Fitting a small binder to a strand edge, a greasy pocket and a patchwork of charge

The target, a DUF3081 family protein from Ferrimonas, poses three chemical problems at one site. An exposed strand offers backbone groups that want hydrogen-bonding partners. Beside it lies a pocket lined by aromatic and aliphatic side chains, which wants greasy surface. Around both, acidic and basic residues sit close together, so a charge that suits one neighbor may offend the next. All structures and effects described here are computed, not measured, and real binding may differ.

Target sequence: MKNRLDVRMALRICDKTTRYGEKAGESYHLHGVTVEPLVDGYSVAVQDAQSKLLLQFHNRYQLDSEDEQAMTQFLQRLEWIDQHY

Starting binder sequence: RRRIRIYNGEDNPAIDILFIIMRLKFHIIDKIRDLEERGGEDNRWLIIIARIIIPLLRLLARLILERLEEEEEEEEEEEEEE

This is the structural model for those sequences.
Amino acid sequence: MKNRLDVRMALRICDKTTRYGEKAGESYHLHGVTVEPLVDGYSVAVQDAQSKLLLQFHNRYQLDSEDEQAMTQFLQRLEWIDQHY
Amino acid sequence: RRRIRIYNGEDNPAIDILFIIMRLKFHIIDKIRDLEERGGEDNRWLIIIARIIIPLLRLLARLILERLEEEEEEEEEEEEEE
């Protein structure tokens, strides 16, 4: 069983927020998830209330959550969006 | 208890291309918004072109993602990664 985030899924989530989400300022919002391209041109932040996923160039990411439950809930929310939108 | 997870995968040109496409889509959408706020006839052609390009980039990204999913399935038959 993998506990690792699938970068391809994360990229699909970013695309889905631009298609189906609501844009507010520099961010897109879909089903409790906010996606924001950062000004550095290379990073995209994907986050909910308790977790922040920083997608980076060269197949890298950083996921920072308030606790383990928050991380699990965030990943489940991303999987749900990927499956239903 | 705060959890931080850092991932550094192997360089994969297909993933890098997907990331570039994603960044380009964000940039184009942002430009459309700016052009619509300004108005003017000169901007209409750019908006029309951009609105055609976005779906094409999405299709391209989808095709690349499907190829990467096939490659991932082959790799998952191996050992776990850190």
């Amino acid at each position: 069983m993998k506990n690792r985030l699938d970068v391809r899924m994360a990229l699909r989530i970013c695309d889905k927020t631009t298609r189906y989400g609501e844009k507010a300022g520099e961010s897109y919002h879909l089903h409790g998830v906010t996606v924001e391209p950062l000004v550095d041109g290379y990073s995209v932040a994907v986050q909910d209330a308790q977790s922040k996923l920083l997608l980076q160039f060269h197949n890298r990411y950083q996921l920072d959550s308030e606790d383990e439950q928050a991380m699990t809930q965030f990943l489940q929310r991303l999987e749900w969006i990927d499956q239903h939108y | 208890r705060r959890r931080i997870r850092i991932y550094n995968g192997e360089d994969n040109p297909a993933i890098d291309i997907l990331f570039i496409i994603m960044r380009l889509k964000f940039h184009i959408i942002d430009k459309i918004r700016d052009l619509e706020e300004r108005g003017g006839e000169d901007n209409r052609w750019l908006i029309i072109i951009a609105r055609i390009i976005i779906p094409l980039l999405r299709l391209l990204a989808r095709l690349i993602l499907e190829r990467l999913e096939e490659e991932e399935e082959e790799e998952e038959e191996e050992e776990e990664e850190e």

The binder is an 82-residue miniprotein. Its first strand pairs with the target's strand around Tyr61 to Glu66, its first helix fills the pocket with Phe19 and Phe26, and its second helix faces the target's Arg8, Arg12 and Asp15. This starting design is the first reference. Each mutant is compared with the current reference, and replaces it only if predicted to bind better.

The first mutant combines tyrosine 7 to valine, aspartate 16 to tyrosine and arginine 58 to tyrosine. Tyr7 packs against the target's Arg4, Val7, Asn59 and Tyr61 and pairs with Tyr61 through the backbone. Asp16 lies on Phe57, its side chain bonding to the backbone of His58. Arg58 forms a salt bridge with the target's Asp15 and hydrogen bonds with Thr18. It is through these three mutations that the binder is modified, and its predicted affinity for the target falls. The reference stays. The model no longer places the binder reliably, so there are no new contacts to read. One plausible cost is charge: tyrosine cannot replace the salt bridge to Asp15.

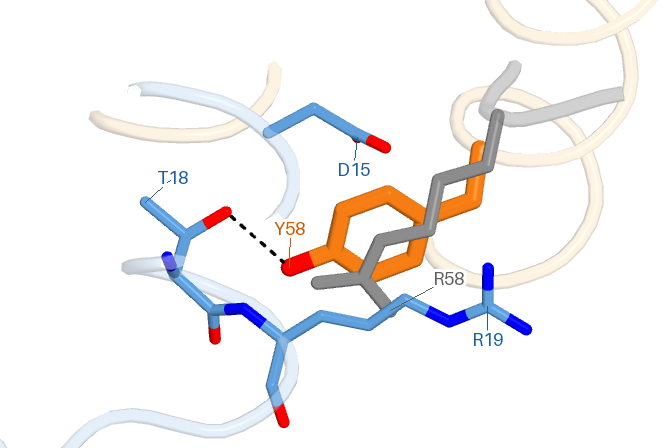
Binder arginine 58 to tyrosine, near the target's Asp15, Thr18 and Arg19, with the old side chain in gray, the new one in orange and the target's residues in blue. The close-ups each come from a single predicted structure, whose polar contacts are dashed; some don't hold up in repeat predictions, and the text doesn't count them.

The next mutant carries glutamate 10 to methionine, aspartate 16 to glutamate and phenylalanine 26 to leucine. Glu10 uses its backbone to bond with the target's Asn59, Asp16 holds His58 as before, and Phe26 fills the pocket formed by Thr18, Tyr28, Val35, Pro37 and Val44. Within the binding region of the binder, this combination is predicted to disfavor binding to the target, and the reference is kept. Again the predicted placement is unreliable. Leucine is smaller than phenylalanine and lacks its ring, so a poorly filled pocket may contribute, though the three changes cannot be separated.

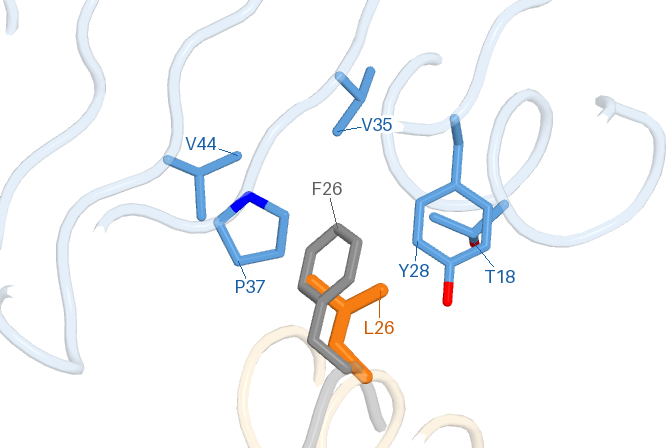
Binder phenylalanine 26 to leucine, near the target's Thr18, Tyr28, Val35, Pro37 and Val44.

Glutamate 10 to aspartate is now paired with arginine 33 to lysine. Arg33 rests on the target's Lys23, an uncomfortable like charge, while its side chain bonds to the backbone of Gly25. The predicted effect on binding is null, and the reference does not change. Asp10 keeps the backbone bond to Asn59. Lys33 still lies against Lys23 but loses the bond to Gly25. Both mutations preserve charge, which probably explains why so little changes.

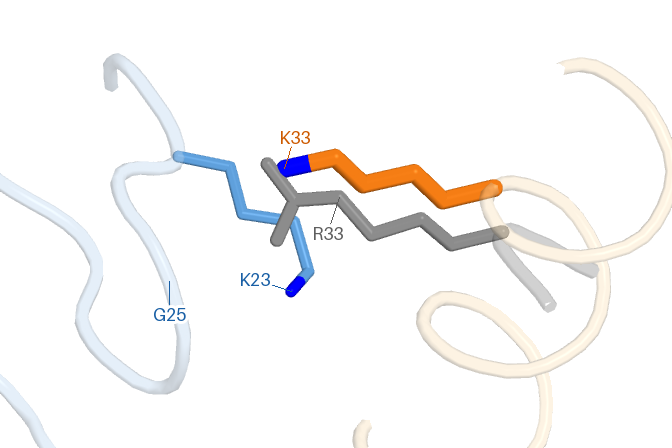
Binder arginine 33 to lysine, near the target's Lys23 and Gly25.

Another mutant joins isoleucine 6 to valine, glutamate 10 to aspartate and glutamate 80 to arginine. Ile6 packs on the target's Gln62, Glu10 bonds to Asn59 through its backbone, and Glu80 has no steady contact. Against the reference, the mutant's target affinity is predicted to be similar, so nothing is carried forward. Val6 still covers Gln62, Asp10 keeps its bond, and Arg80 remains free of the target. Elsewhere, Phe26 loses its contact with Val44 and Leu68 its backbone bond to Arg8. Valine is only slightly smaller than isoleucine and just as greasy, consistent with a quiet result.

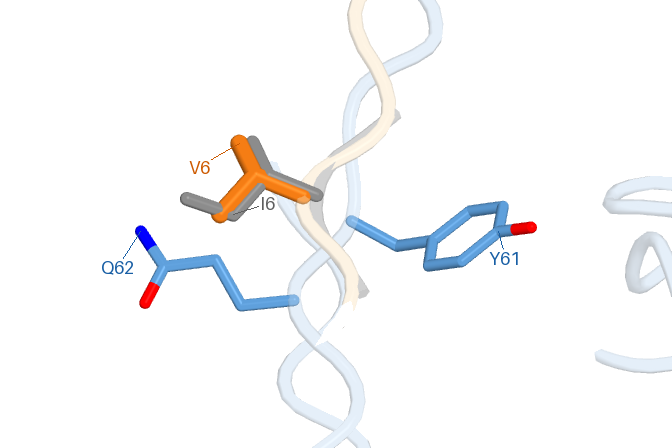
Binder isoleucine 6 to valine, near the target's Tyr61 and Gln62.

The following mutations are isoleucine 4 to threonine, arginine 5 to isoleucine and glutamate 10 to proline. Ile4 lies on the target's Asp64. Arg5 packs on Met71, bonds through its side chain to the backbone of Asn3, and pairs with Leu63 through the backbone. Glu10 has its usual bond to Asn59. The consequence for complex formation with the target is a predicted gain, and this mutant becomes the reference. Thr4 now hydrogen bonds with Asp64. Ile5 keeps the Leu63 pairing and packs on Arg4 and Met71, while Pro10 keeps the Asn59 bond. A likely reason is better matching of polarity, with threonine beside an acid and isoleucine beside methionine, but the three mutations share the credit.

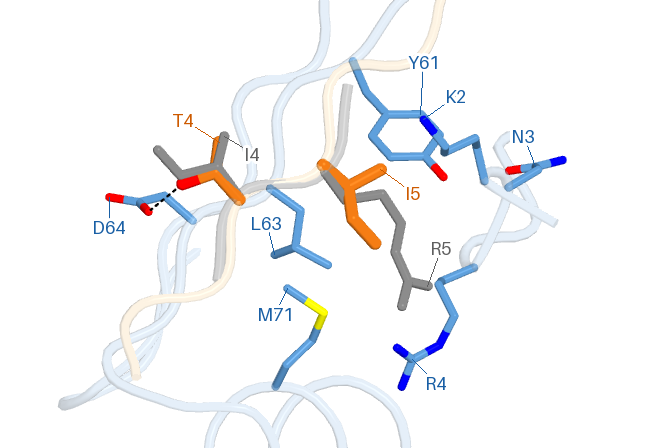
Binder isoleucine 4 to threonine and arginine 5 to isoleucine, near the target's Lys2, Asn3, Arg4, Tyr61, Leu63, Asp64 and Met71.

Tyrosine 7 to histidine, arginine 23 to lysine and leucine 68 to isoleucine come next. In the new reference Tyr7 packs on the target's Asn3 and Tyr61 and pairs with Tyr61. Arg23 packs on Pro37 and Gly41, its side chain bonding to the backbone of Leu38, Gly41 and Ser43. Leu68 only grazes Arg8. Through these mutations the binder's predicted affinity falls, and the reference holds. His7 keeps Tyr61 but loses Asn3; Lys23 keeps only Gly41; Ile68 settles more firmly on Arg8. Histidine's smaller side chain may cover less of the target at position 7, though no single mutation is isolated.

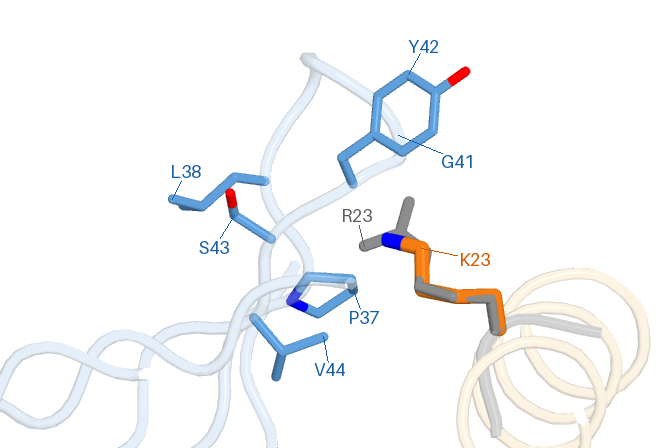
Binder arginine 23 to lysine, near the target's Pro37, Leu38, Gly41, Tyr42, Ser43 and Val44.

This mutant combines glycine 9 to lysine, aspartate 16 to proline and leucine 65 to tyrosine. Gly9 pairs with the target's Asn59 through the backbone, Asp16 bonds to the backbone of His58, and Leu65 packs on Arg8 and Arg12. Within the binding region, the set is predicted to disfavor binding strongly, and it is dropped. No dependable placement remains to inspect. Proline has no acidic side chain with which to hold His58, which may be part of the loss.

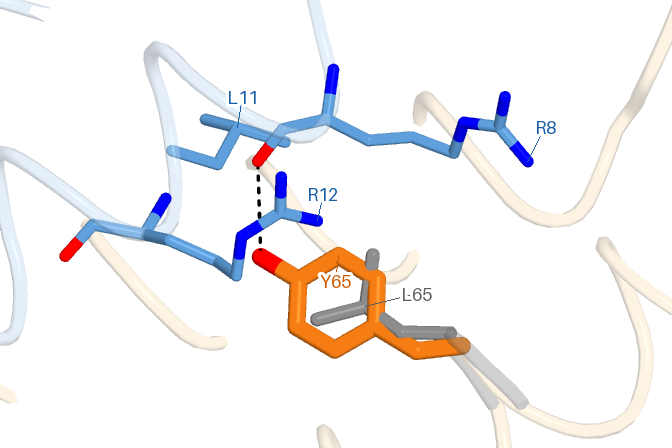
Binder leucine 65 to tyrosine, near the target's Arg8, Leu11 and Arg12.

Arginine 1 to glycine is tested together with methionine 22 to glutamine. Arg1 loosely touches the target's Glu66, Asp67 and Glu68, and Met22 packs on Leu11, Cys14 and Val44. The predicted effect on binding is strongly favorable, and this mutant is the new reference. Gly1 still skims the same acidic residues. Gln22 gives up Leu11 and Val44, packs on Cys14 and Asp15, and bonds through its side chain to the backbone of Asp15. Arg2 also gains a backbone pairing with Glu66. Glutamine's polar side chain probably suits this spot by answering a polar backbone group, although glycine 1 arrives with it.

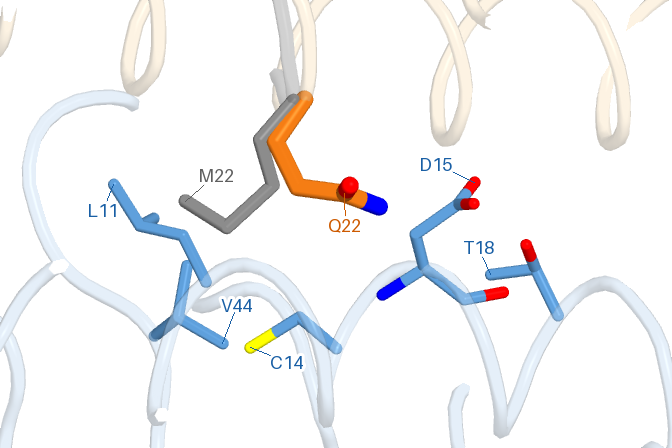
Binder methionine 22 to glutamine, near the target's Leu11, Cys14, Asp15, Thr18 and Val44.

Proline 10 to serine, aspartate 30 to glutamate and glutamate 72 to tryptophan form the next set. Pro10 bonds to the target's Asn59 through its backbone, Asp30 makes a salt bridge with Lys23 while lying near the like-charged Glu26, and Glu72 makes a salt bridge with Arg8. Compared with the reference, target affinity is predicted to be far lower, so the reference remains. Ser10 and Glu30 retain their predecessors' contacts. Trp72 packs on Arg8 but cannot pair with its charge. That lost salt bridge is the clearest visible change, yet it hardly seems enough to explain so large a drop.

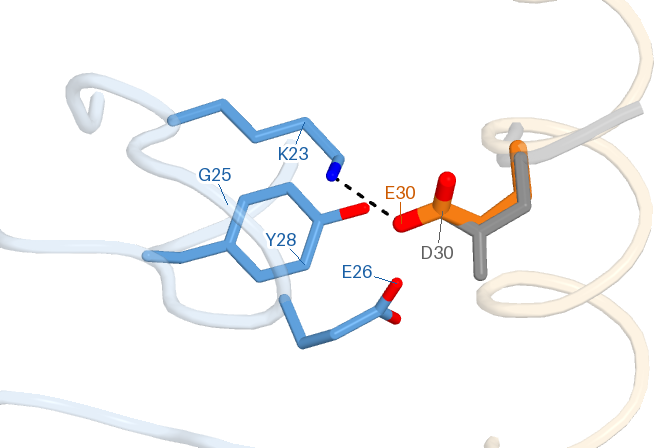
Binder aspartate 30 to glutamate, near the target's Lys23, Gly25, Glu26 and Tyr28.

Isoleucine 5 to leucine, asparagine 8 to phenylalanine and leucine 65 to asparagine are now combined. Ile5 packs on the target's Arg4 and Met71 and pairs with Leu63, Asn8 covers Arg60, and Leu65 covers Arg8 and Arg12. The consequence for complex formation is predicted to be no real difference, and nothing is carried forward. Leu5 keeps the pairing but shifts its packing to Tyr61, Phe8 still covers Arg60, and Asn65 only brushes the two arginines. New contacts from Leu18 to Arg8 and from Gln22 to Leu11 may offset the looser fit.

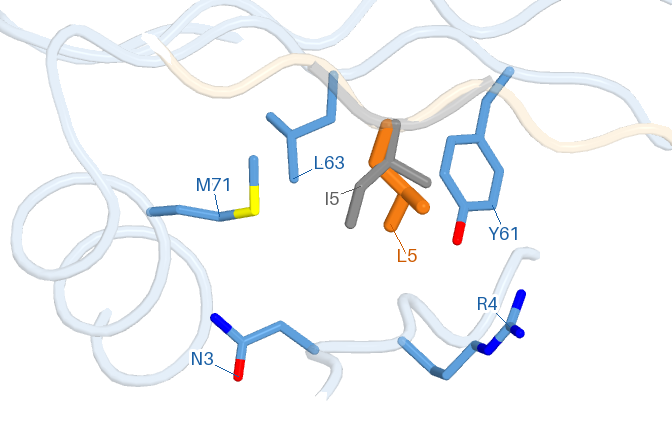
Binder isoleucine 5 to leucine, near the target's Asn3, Arg4, Tyr61, Leu63 and Met71.

A two-mutation variant has glycine 1 to aspartate and glycine 9 to serine. Gly1 lies loosely by the target's Glu66, Asp67 and Glu68, and Gly9 pairs with Asn59 through the backbone. The binder's predicted affinity falls sharply, and the reference is retained. Asp1 stays loosely placed. Ser9 bonds to Asn59 through its side chain, reaching both that residue's side chain and its backbone, but the backbone pairing disappears. So do the backbone bonds from Arg2 to Glu66 and from Pro10 to Asn59. Losing three backbone links is the likeliest cost, whichever mutation causes it.

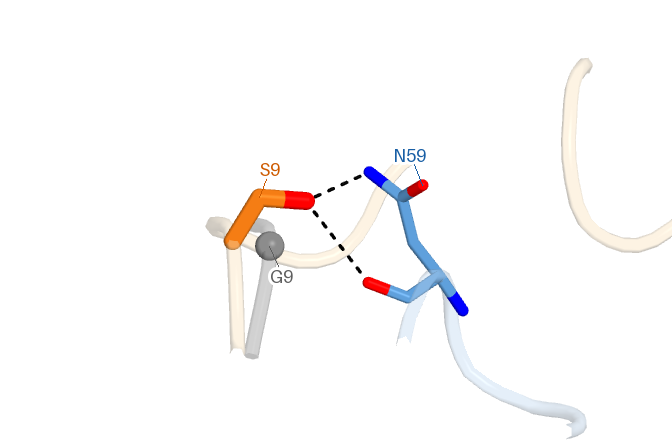
Binder glycine 9 to serine, near the target's Asn59.

The mutations here are arginine 2 to aspartate, aspartate 11 to isoleucine and arginine 33 to histidine. Arg2 has a salt bridge with the target's Asp64 and a backbone pairing with Glu66. Asp11 has no steady contact, and Arg33 packs on the like-charged Lys23. Together, they are predicted to favor binding to the target, and the mutant becomes the reference. Asp2 loses the salt bridge but pairs through its backbone with both Ser65 and Glu66. Ile11 packs on His58, and His33 only grazes Lys23. Gly1 gains a backbone bond to Asp64, and Asp16 engages His58 more fully. Extra contact from isoleucine's greasy side chain may help, but its share cannot be separated.

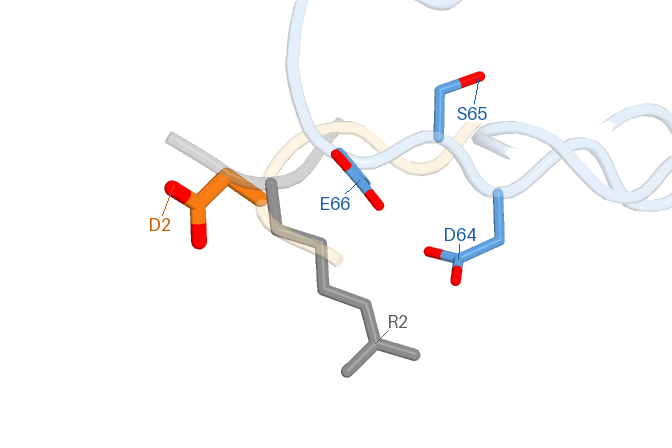
Binder arginine 2 to aspartate, near the target's Asp64, Ser65 and Glu66.

Isoleucine 29 to leucine appears with glutamate 69 to aspartate. Ile29 packs on the target's Thr18 and Tyr28, while Glu69 lightly touches Arg8. The predicted effect on binding is null, and the reference stands. Leu29 keeps Thr18 but loses Tyr28, and Asp69 forms a salt bridge with Arg8. A small greasy loss and a small charge gain may cancel.

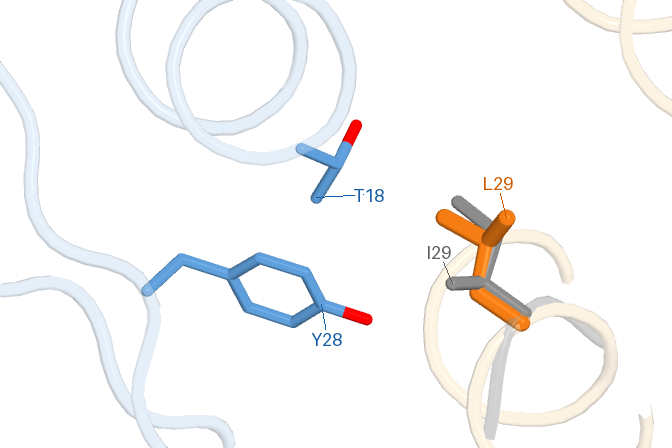
Binder isoleucine 29 to leucine, near the target's Thr18 and Tyr28.

Proline 10 to phenylalanine, leucine 18 to glutamate and phenylalanine 19 to tyrosine make up another mutant. Pro10 has its backbone bond to the target's Asn59, Leu18 lies lightly by Leu11, and Phe19 packs on Tyr42, Ser43, Leu55, Gln56 and Phe57. Relative to the reference, affinity is predicted to be far lower, and the mutant is discarded. The binder has no trustworthy position, so no replacement contacts can be described. Glutamate brings a charge close to greasy Leu11, a plausible but unisolated problem.

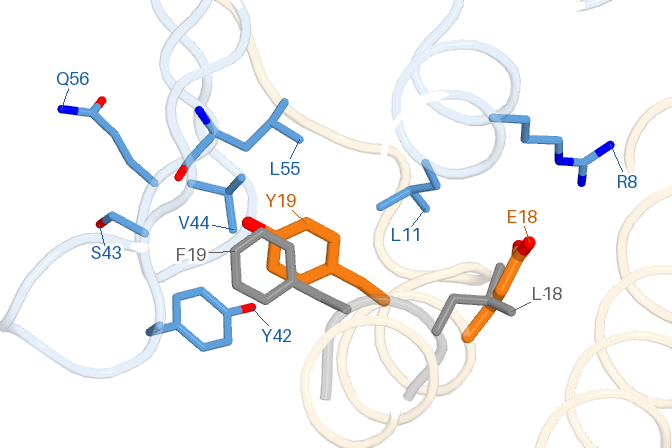
Binder leucine 18 to glutamate and phenylalanine 19 to tyrosine, near the target's Arg8, Leu11, Tyr42, Ser43, Val44, Leu55 and Gln56.

Arginine 3 to isoleucine is joined by isoleucine 6 to threonine. Arg3 pairs with the target's Ser65 through the backbone, makes a salt bridge with Glu68, packs on Asp67 and Met71, and lies near the like-charged Arg4. Ile6 packs on Gln62. For complex formation, the predicted consequence is no clear difference, and the reference is unchanged. Ile3 keeps the pairing and packs on Asp67, Glu68 and Met71; Thr6 touches its neighbors only lightly. Losing the attraction to Glu68 may be balanced by losing the repulsion from Arg4.

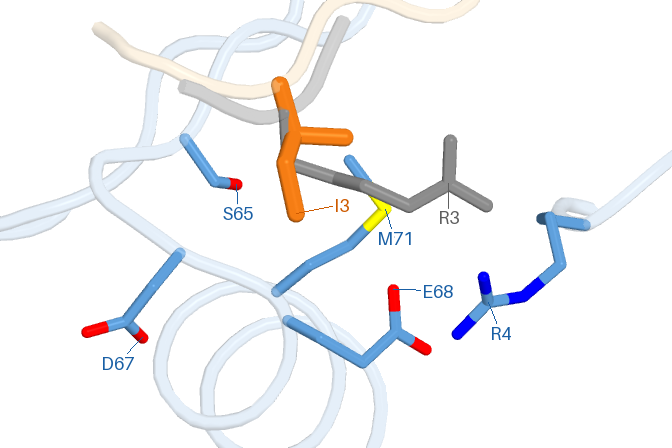
Binder arginine 3 to isoleucine, near the target's Arg4, Ser65, Asp67, Glu68 and Met71.

Aspartate 2 to histidine, arginine 3 to isoleucine and arginine 23 to methionine are introduced together. Asp2 pairs with the target's Ser65 and Glu66, Arg3 has the contacts just described, and Arg23 packs on Gly41 while its side chain bonds to the backbone of Leu38 and Ser43. The binder's predicted affinity holds steady, and the reference is kept. His2 trades its pairings for packing on Glu66, Ile3 keeps its pairing with Ser65, and Met23 packs on Val44. Greasy contact with Val44 may compensate for the hydrogen bonds lost at position 23.

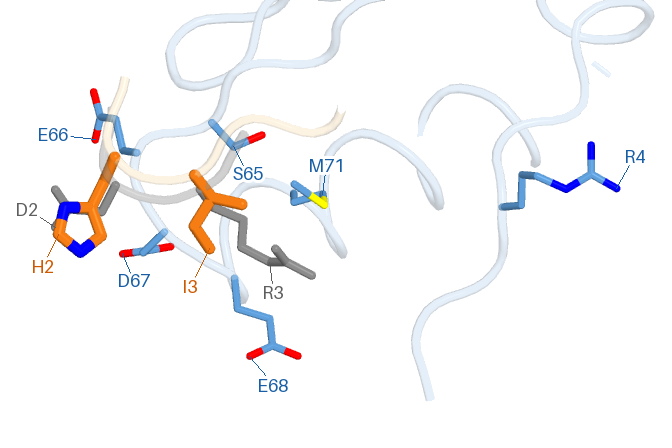
Binder aspartate 2 to histidine and arginine 3 to isoleucine, near the target's Arg4, Ser65, Glu66, Asp67, Glu68 and Met71.

Tyrosine 7 to methionine, glutamine 22 to phenylalanine and arginine 58 to tyrosine are combined next. Tyr7 packs on the target's Asn3 and Tyr61 and pairs with the latter. Gln22 packs on Cys14 and Asp15 and bonds to the backbone of Asp15, and Arg58 holds Asp15 by a salt bridge and Thr18 by a hydrogen bond. This set is predicted to disfavor binding strongly, and the reference remains. Met7 loses Asn3, Phe22 loses its hydrogen bond, and Tyr58 bonds to the backbone of Thr18 but loses the salt bridge. Two polar links to Asp15 vanish together, a likely though not isolated cause.

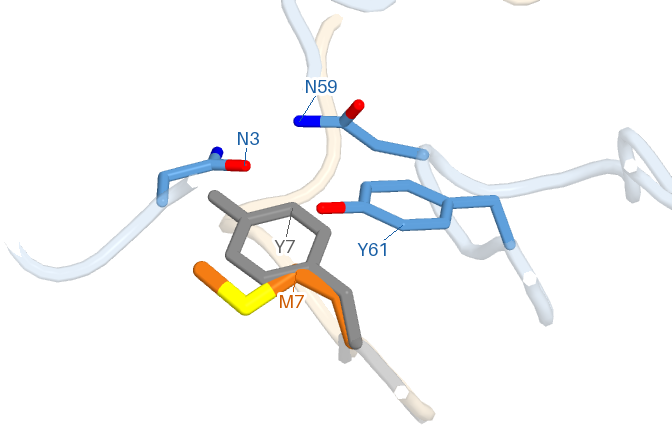
Binder tyrosine 7 to methionine, near the target's Asn3, Asn59 and Tyr61.

Aspartate 2 to proline comes with glutamate 78 to valine. Asp2 pairs with the target's Ser65 and Glu66 through the backbone, and Glu78 has no steady contact. The predicted effect on binding is neutral, so the reference is not replaced. Pro2 merely skims Ser65, Glu66 and Asp67, Gly1 loses its bond to Asp64, and Val78 stays clear of the target. Thr4 gains packing on Gln62 and Asp64, which may make up for the weaker strand end.

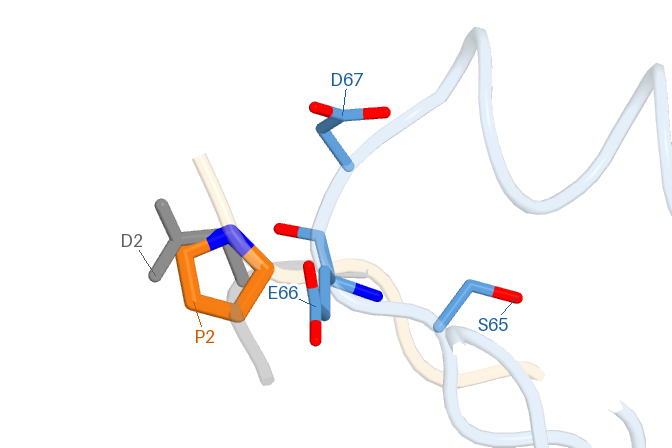
Binder aspartate 2 to proline, near the target's Ser65, Glu66 and Asp67.

The overall best is therefore the mutant that introduced aspartate 2, isoleucine 11 and histidine 33, built on the two earlier gains. Its predicted affinity is far higher than that of the starting design.

Final binder sequence: GDRTIIYNGPINPAIDILFIIQRLKFHIIDKIHDLEERGGEDNRWLIIIARIIIPLLRLLARLILERLEEEEEEEEEEEEEE

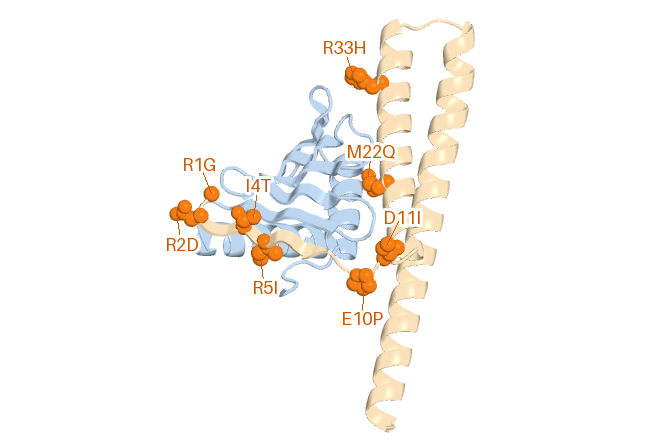
The whole final complex, with the target in pale blue, the binder in pale orange and the side chains that differ from the start shown as orange spheres.

What this target wants, according to the predictions, is a binder that pairs along its strand, fills its pocket and matches its charges. Along the strand, they favor threonine at 4 and isoleucine at 5, though leucine at 5 also appears tolerable. Tyrosine is the safest choice at 7, since every set replacing it fares worse. Glycine at 9 also looks worth keeping: both sets that change it do much worse. Positions 2 and 3 are more forgiving, with several side chains giving similar results.

In the pocket, the predictions favor large aromatic side chains at 19 and 26, though each was changed only once and in company. Glutamine at 22 reaches the backbone of the target's Asp15; methionine and phenylalanine there belong to weaker designs. Aspartate at 16 seems hard to replace, as tyrosine, glutamate and proline all appear in mutants without a reliable placement.

For charge, the final model sets Lys25 and Arg58 against the target's Asp15, Asp30 against Lys23, and Glu72 against Arg8. Both sets that swap arginine 58 for tyrosine do worse, so a positive charge there is a sensible default. The predictions caution against giving up such charge partners, or the backbone links near Asn59, for bulk alone. Because most mutations were tested in groups, these are preferences to test one at a time, not settled rules.